Reading side-chain swaps in a minibinder against a peroxiredoxin

The target is a peroxiredoxin, a peroxide-reducing enzyme, from the Bacteroidota/Chlorobiota group. Its site combines a helix, a short strand and several loops, with exposed aromatic side chains among charged ones.

Target sequence: MTIKTGDMIPEFSLNSFSHSDEVKKYSISDFKGKKNVLLVFFPMAFTGVCSEQNCTISDSLGDFASKDLEVLGISTDGTFVQKEFAKTKGIKYPLLSDFNREVIKKLGLVHDVFAHEQKETAKRAVVLINKEGEITYMEITENPGVQVKFDKLKEAVEALG

Starting binder, a helical protein of 87 residues: GIEELLRRLSREQQNFIKYLALKLGEEQFDELERKIARNIDDPDAIARFIVEFARLAGPEVVRDVRAMVDMYVEDEEFKRLLERYLQ

Computed backbone of the complex, before any changes:
Amino acid sequence: MTIKTGDMIPEFSLNSFSHSDEVKKYSISDFKGKKNVLLVFFPMAFTGVCSEQNCTISDSLGDFASKDLEVLGISTDGTFVQKEFAKTKGIKYPLLSDFNREVIKKLGLVHDVFAHEQKETAKRAVVLINKEGEITYMEITENPGVQVKFDKLKEAVEALG
Amino acid sequence: GIEELLRRLSREQQNFIKYLALKLGEEQFDELERKIARNIDDPDAIARFIVEFARLAGPEVVRDVRAMVDMYVEDEEFKRLLERYLQ
Repeated sequence: MTIKTGDMIPEFSLNSFSHSDEVKKYSISDFKGKKNVLLVFFPMAFTGVCSEQNCTISDSLGDFASKDLEVLGISTDGTFVQKEFAKTKGIKYPLLSDFNREVIKKLGLVHDVFAHEQKETAKRAVVLINKEGEITYMEITENPGVQVKFDKLKEAVEALG
Repeated sequence: GIEELLRRLSREQQNFIKYLALKLGEEQFDELERKIARNIDDPDAIARFIVEFARLAGPEVVRDVRAMVDMYVEDEEFKRLLERYLQ
């Protein structure tokens, strides 16, 4: 079942290496009661659309500062690949590795590659979660070449309490 | 290009190729890509080229590849091949 606006975000934990000297574990529950969360799902670290998505959102962090917003990127790339991607593109928020596809499967955000050689990646999506753990906004692009609507995302962030 | 190649590789193999794409110069990566493509059905050759090109990139890259083997490779044959070439 795919998550939708109004759902409580399911619990999950993922590793990150993009912004630390060692692998760090992030749990979605770490932010409940403390921060709003924006999850940025993308299929692959190296495509132009994924670079644009992450760079644009990273450049917008100053605009979100008054909203107590934690931004976390999620892809099925390994942590070492994500570290190099973040360094190369100047991404300022942590990238979390769903290498084993556990979270994208749990959330219904799997983009299938081939019927018999399943090399699943994340759908391109943004998921905005308030301090109570409720999803208040989301956009999923079923075509991975189609970018999320940044103006709509900014409006949704502005609407946070 | 690299997207077409990646579709033909397992997720564990992809992890190394993506990493090396970021660490190798353009000409070295083009050579790696050609070698992998010509040997797409030969996991021994793929493991050998991953390690060979990691060594060309330098000791930091070899160290990262060792850590990646420990963290992300569950396929027993692929793991043994990578470890053999890393010795």

Every structure here, and every gain, loss or tie, is a computational estimate rather than a measurement. Each mutant is built from, and compared with, the best design so far, called the current lead.

Swapping binder leucine 9 to aspartate and lysine 23 to arginine is predicted to weaken binding. In the starting design, the loop backbone at Leu9 hydrogen-bonds to target Lys119, and Lys23 forms a salt bridge with target Glu84. The mutant has no reliable pose, so neither swap can be singled out, and both are dropped.

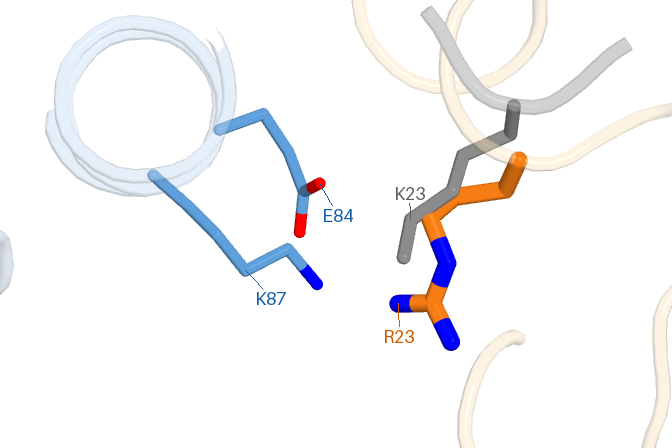
Lysine 23 to arginine near target Glu84 and Lys87, with the old side chain gray, the new one orange and target residues blue. The close-ups each come from a single predicted structure, whose polar contacts are dashed; the text goes by what most predictions agree on, which may be fewer bonds.

Changing alanine 67 to arginine and tyrosine 72 to glutamate, both in helix 5, is predicted to strengthen binding greatly. Arg67 reaches target Phe17 as well as Phe80. Glu72 gives up tyrosine's packing on target Phe99 but still hydrogen-bonds to Thr79, including its backbone. A carboxylate is a good acceptor, which may suit this loop. Both swaps enter the current lead.

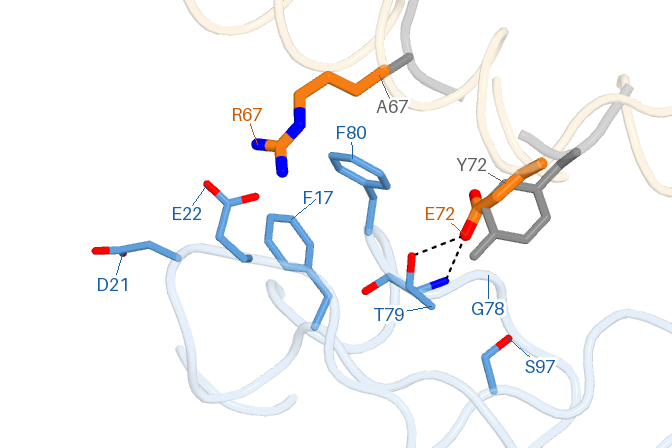
Alanine 67 to arginine and tyrosine 72 to glutamate, with target Phe17, Gly78, Thr79 and Phe80.

With glutamate 3 to methionine and leucine 22 to phenylalanine, predicted binding strengthens. In helix 1, Glu3 only grazes the target, whereas Met3 rests against its Met44. In helix 2, Phe22 keeps leucine's partners, target Phe46 and Glu84, with a broader side chain. Either could help by burying nonpolar surface, and both are kept.

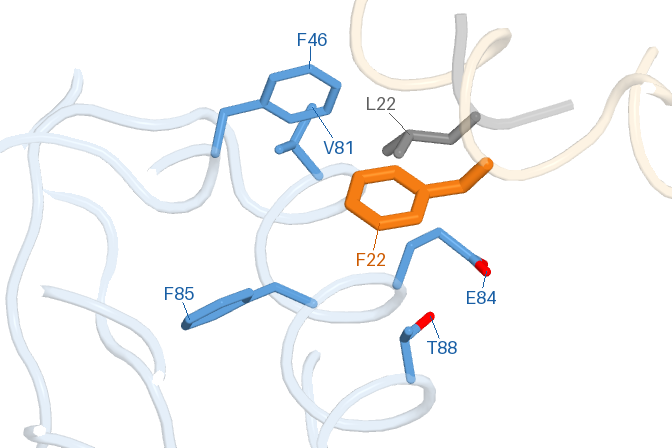
Leucine 22 to phenylalanine among target Phe46, Val81, Glu84, Phe85 and Thr88.

Returning arginine 67 to alanine leaves predicted binding about the same. Alanine loses target Phe17 but still touches Phe80. The extra reach seems dispensable, which points to Glu72 as the main source of the earlier large gain. The current lead retains Arg67.

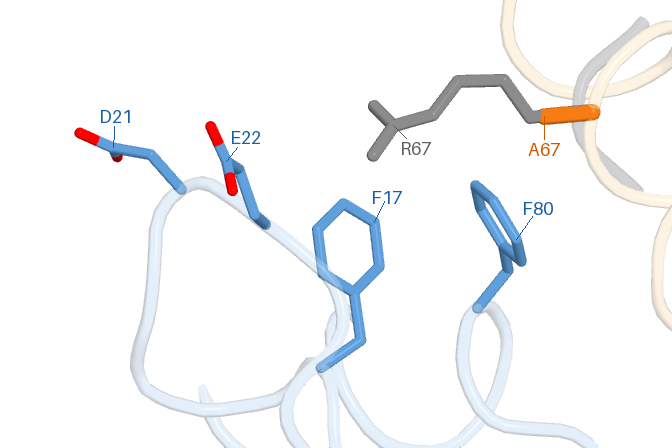
Arginine 67 to alanine near target Phe17 and Phe80.

Pairing arginine 67 to valine with methionine 71 to phenylalanine is predicted to weaken binding sharply. Val67 keeps only target Phe80, as the harmless alanine does. Met71 lies against target Val23 and Phe80, while Phe71 finds no lasting contact. The rigid ring is the likelier culprit, though branched valine may also sit poorly in a helix. Neither is kept.

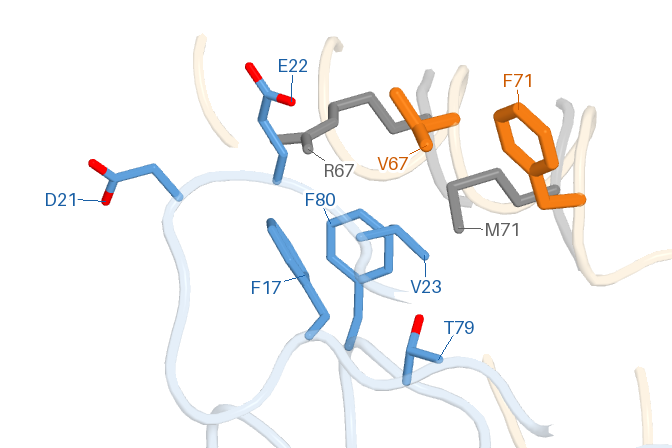
Arginine 67 to valine and methionine 71 to phenylalanine, with target Phe17, Val23 and Phe80.

The mutant with tyrosine 19 to histidine and methionine 71 to lysine shows a large predicted weakening and is discarded. Tyr19, in helix 2, and Met71 both lean on target Phe80, with Tyr19 also meeting Glu84. No dependable pose emerges, but a smaller ring and a new charge could each spoil this nonpolar packing.

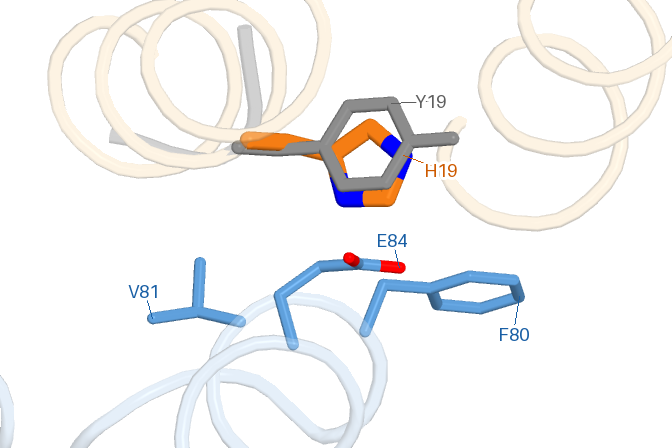
Tyrosine 19 to histidine, overlaid on the earlier design's pose, near target Phe80, Val81 and Glu84.

On its own, methionine 68 to tryptophan is predicted to weaken binding severely. Met68 is another helix 5 residue against target Phe80. The mutant's placement is uncertain, so crowding by the bulky indole is only an inference. Methionine stays.

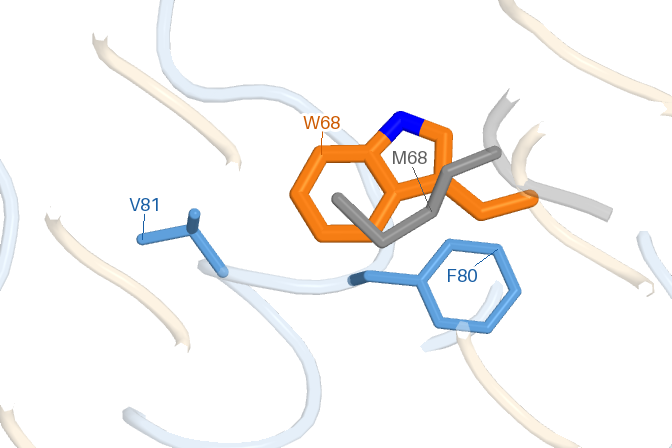
Methionine 68 to tryptophan beside target Phe80 and Val81.

Aspartate 64 to serine makes little difference to predicted binding. Both side chains touch target Phe80 from helix 5, so the negative charge seems unnecessary. Binder Arg67 also slips off target Phe17, again suggesting that contact is optional. The current lead is unchanged.

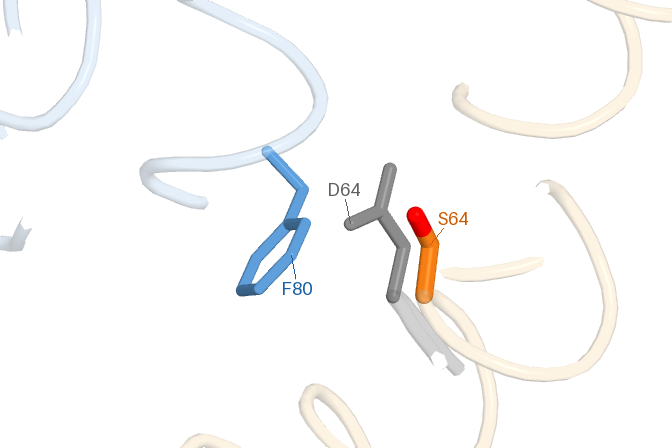
Aspartate 64 to serine beside target Phe80.

Together, arginine 7 to glycine and arginine 11 to histidine are predicted to strengthen binding. Gly7 gives up packing on target His116. Arg11, in helix 2, holds its positive charge near target Arg101, whereas His11 hydrogen-bonds to that arginine and to the Lys119 backbone. Trading repulsion for hydrogen bonds plausibly outweighs its lost contact with target Phe99. Both swaps carry forward.

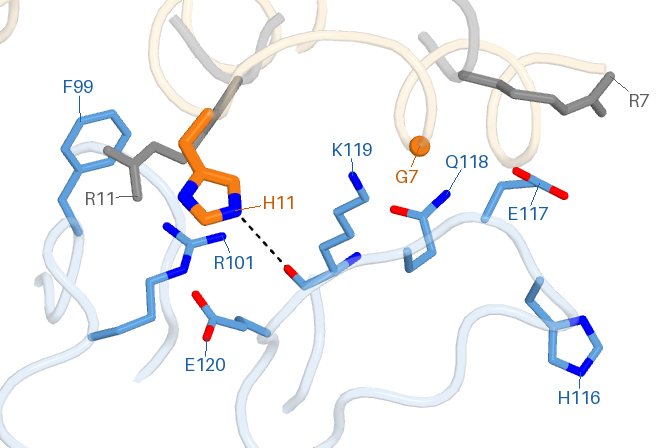
Arginine 7 to glycine and arginine 11 to histidine, with target Arg101, His116 and Lys119.

Predicted binding weakens when histidine 11 to glutamine accompanies methionine 71 to isoleucine. Gln11 still bonds to target Arg101 but misses the Lys119 backbone, and Ile71 keeps target Val23 but loses Phe80. Either loss could matter, and the pair is set aside.

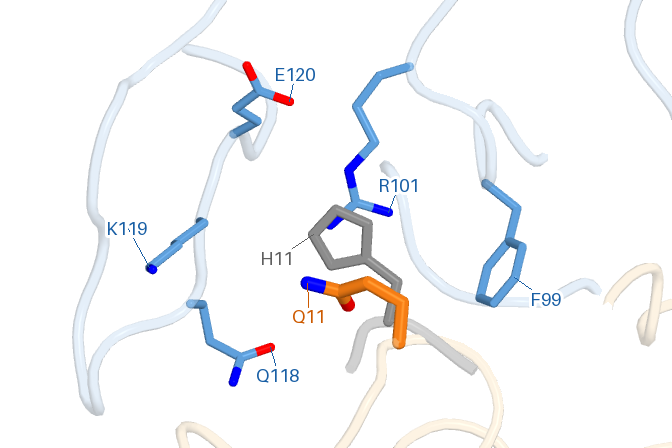
Histidine 11 to glutamine near target Arg101 and Lys119.

Restoring glycine 7 to arginine is predicted to leave binding essentially unchanged. Either residue merely brushes the target around Glu117. This suggests that His11 supplies the gain when positions 7 and 11 change together. Gly7 remains in the current lead.

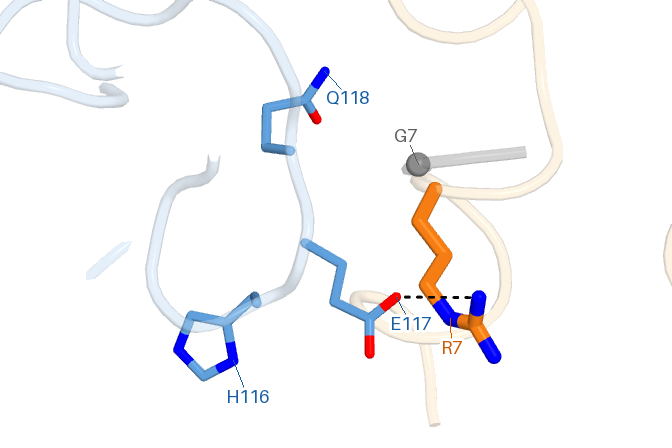
Glycine 7 to arginine near target His116, Glu117 and Gln118.

Lysine 18 to asparagine is also neutral for predicted binding. From helix 2, Lys18 forms a salt bridge with target Asp77 and lies along Met44, Phe46 and Val81, while Asn18 hardly reaches the surface. Some neighboring contacts vanish and others appear, including binder Phe22 on target Val81, which may compensate. Lysine is retained, though its salt bridge appears expendable.

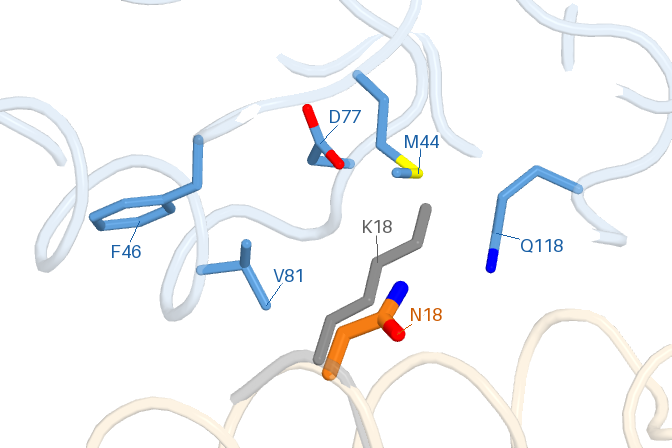
Lysine 18 to asparagine among target Met44, Phe46, Asp77 and Val81.

Combining histidine 11 to arginine with methionine 71 to glutamate is predicted to weaken binding. Arg11 loses histidine's hydrogen bonds and brings positive charge back beside target Arg101. Glu71 scarcely meets the nonpolar target residues Val23 and Phe80. Both look unfavorable, their shares are unknown, and neither is adopted.

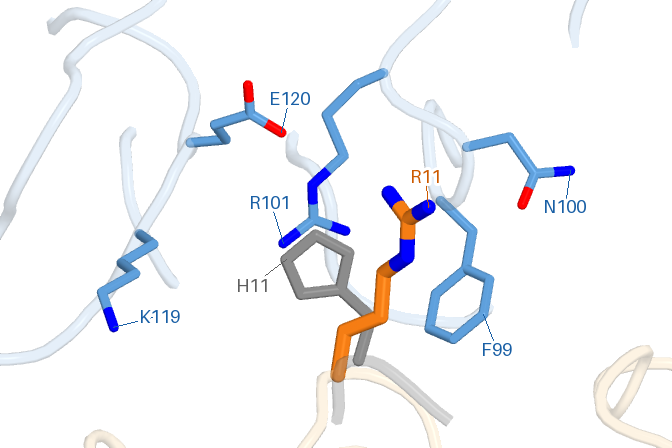
Histidine 11 to arginine near target Phe99, Arg101 and Lys119.

A large predicted weakening follows the single swap of glutamate 72 to lysine. Glu72 nestles against target Gly78 and hydrogen-bonds to Thr79. The mutant gives no trustworthy pose, but lysine's ammonium group cannot accept hydrogen bonds, so it probably fails to engage that loop. Glutamate stays.

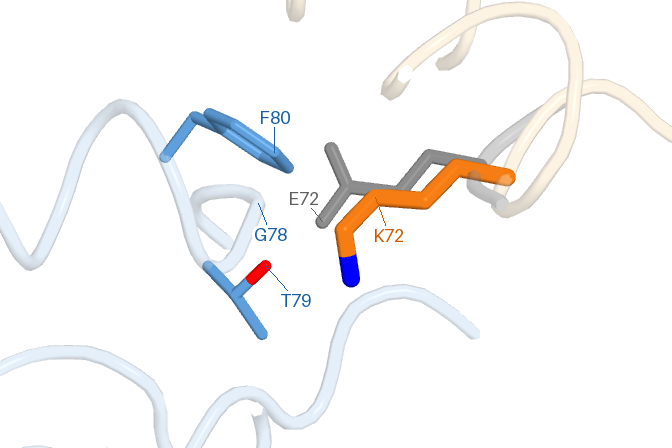
Glutamate 72 to lysine, overlaid on the earlier design's pose, near target Gly78, Thr79 and Phe80.

Isoleucine 2 to phenylalanine is predicted to strengthen binding. Ile2, at the start of helix 1, has no consistent target partner, whereas Phe2 reaches target Phe46. The added aromatic packing likely explains the gain, and this mutant becomes the current lead.

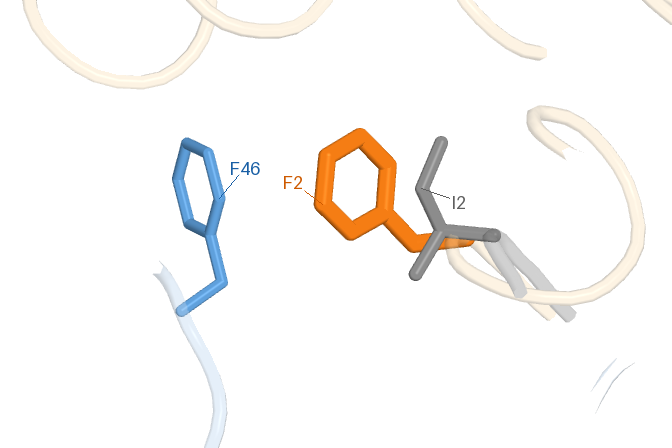
Isoleucine 2 to phenylalanine beside target Phe46.

Swapping phenylalanine 22 to leucine and glutamate 72 to glutamine is predicted to weaken binding substantially. Leu22 lacks the ring's contact with target Phe85. Gln72 keeps a hydrogen bond to target Thr79 but loses the backbone bond and the Gly78 packing. Binder Phe2 also leaves Phe46, and Met3 and Asn15 lose hydrogen bonds, suggesting a wider loosening that cannot be pinned on either swap. Both are dropped.

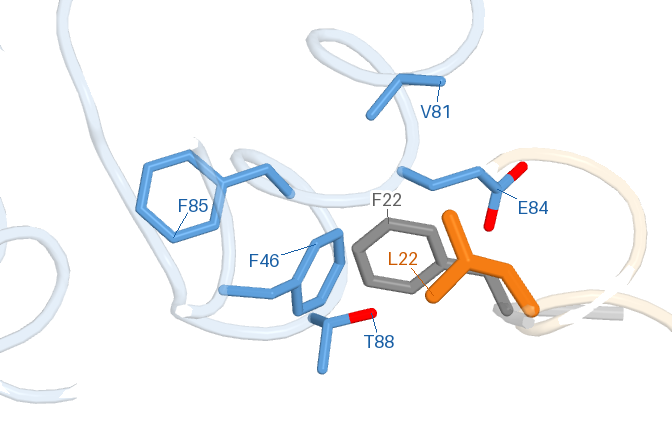
Phenylalanine 22 to leucine among target Phe46, Glu84 and Phe85.

Glutamate 12 to glycine with aspartate 64 to phenylalanine is predicted to weaken binding. Gly12 loses most of glutamate's packing on target Phe99 and may destabilize helix 2. Phe64 adds target Phe17 and removes a negative charge near Glu84, yet any benefit is evidently outweighed. The current lead stands.

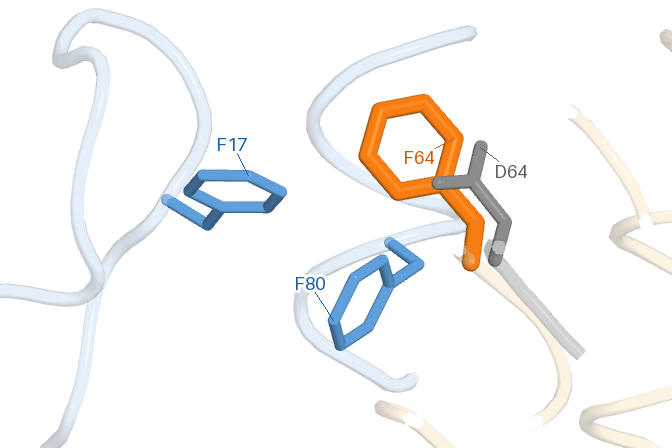
Aspartate 64 to phenylalanine near target Phe17 and Phe80.

The best design overall carries Phe2, Met3, Gly7, His11, Phe22, Arg67 and Glu72. It has a confidently modelled interface and is predicted to bind far more strongly than the start.

Final sequence: GFMELLGRLSHEQQNFIKYLAFKLGEEQFDELERKIARNIDDPDAIARFIVEFARLAGPEVVRDVRRMVDMEVEDEEFKRLLERYLQ

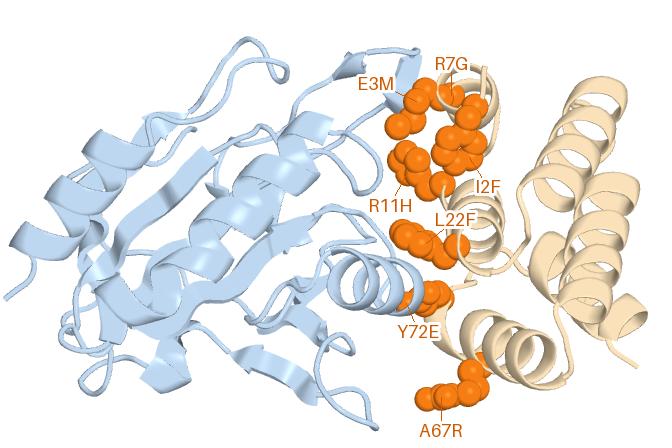
The final complex, with the target pale blue, the binder pale orange and side chains that differ from the start as orange spheres.

For this target, the predictions favor glutamate at binder position 72 to hydrogen-bond with target Thr79, and histidine at 11 to bridge target Arg101 and the Lys119 backbone. Around target Phe46 they favor an aromatic ring at 2 and, with less direct evidence, another at 22, with methionine at 3 against target Met44. Around target Phe80 they favor keeping Tyr19 and the flexible methionines at 68 and 71, although swaps at 19 and 71 are tested only in pairs. Positions 7, 18, 64 and 67 each tolerate the single swap tried. The things to avoid are lysine and possibly glutamine at 72, tryptophan at 68, positive charge facing target Arg101, and probably charged or rigid side chains at 71.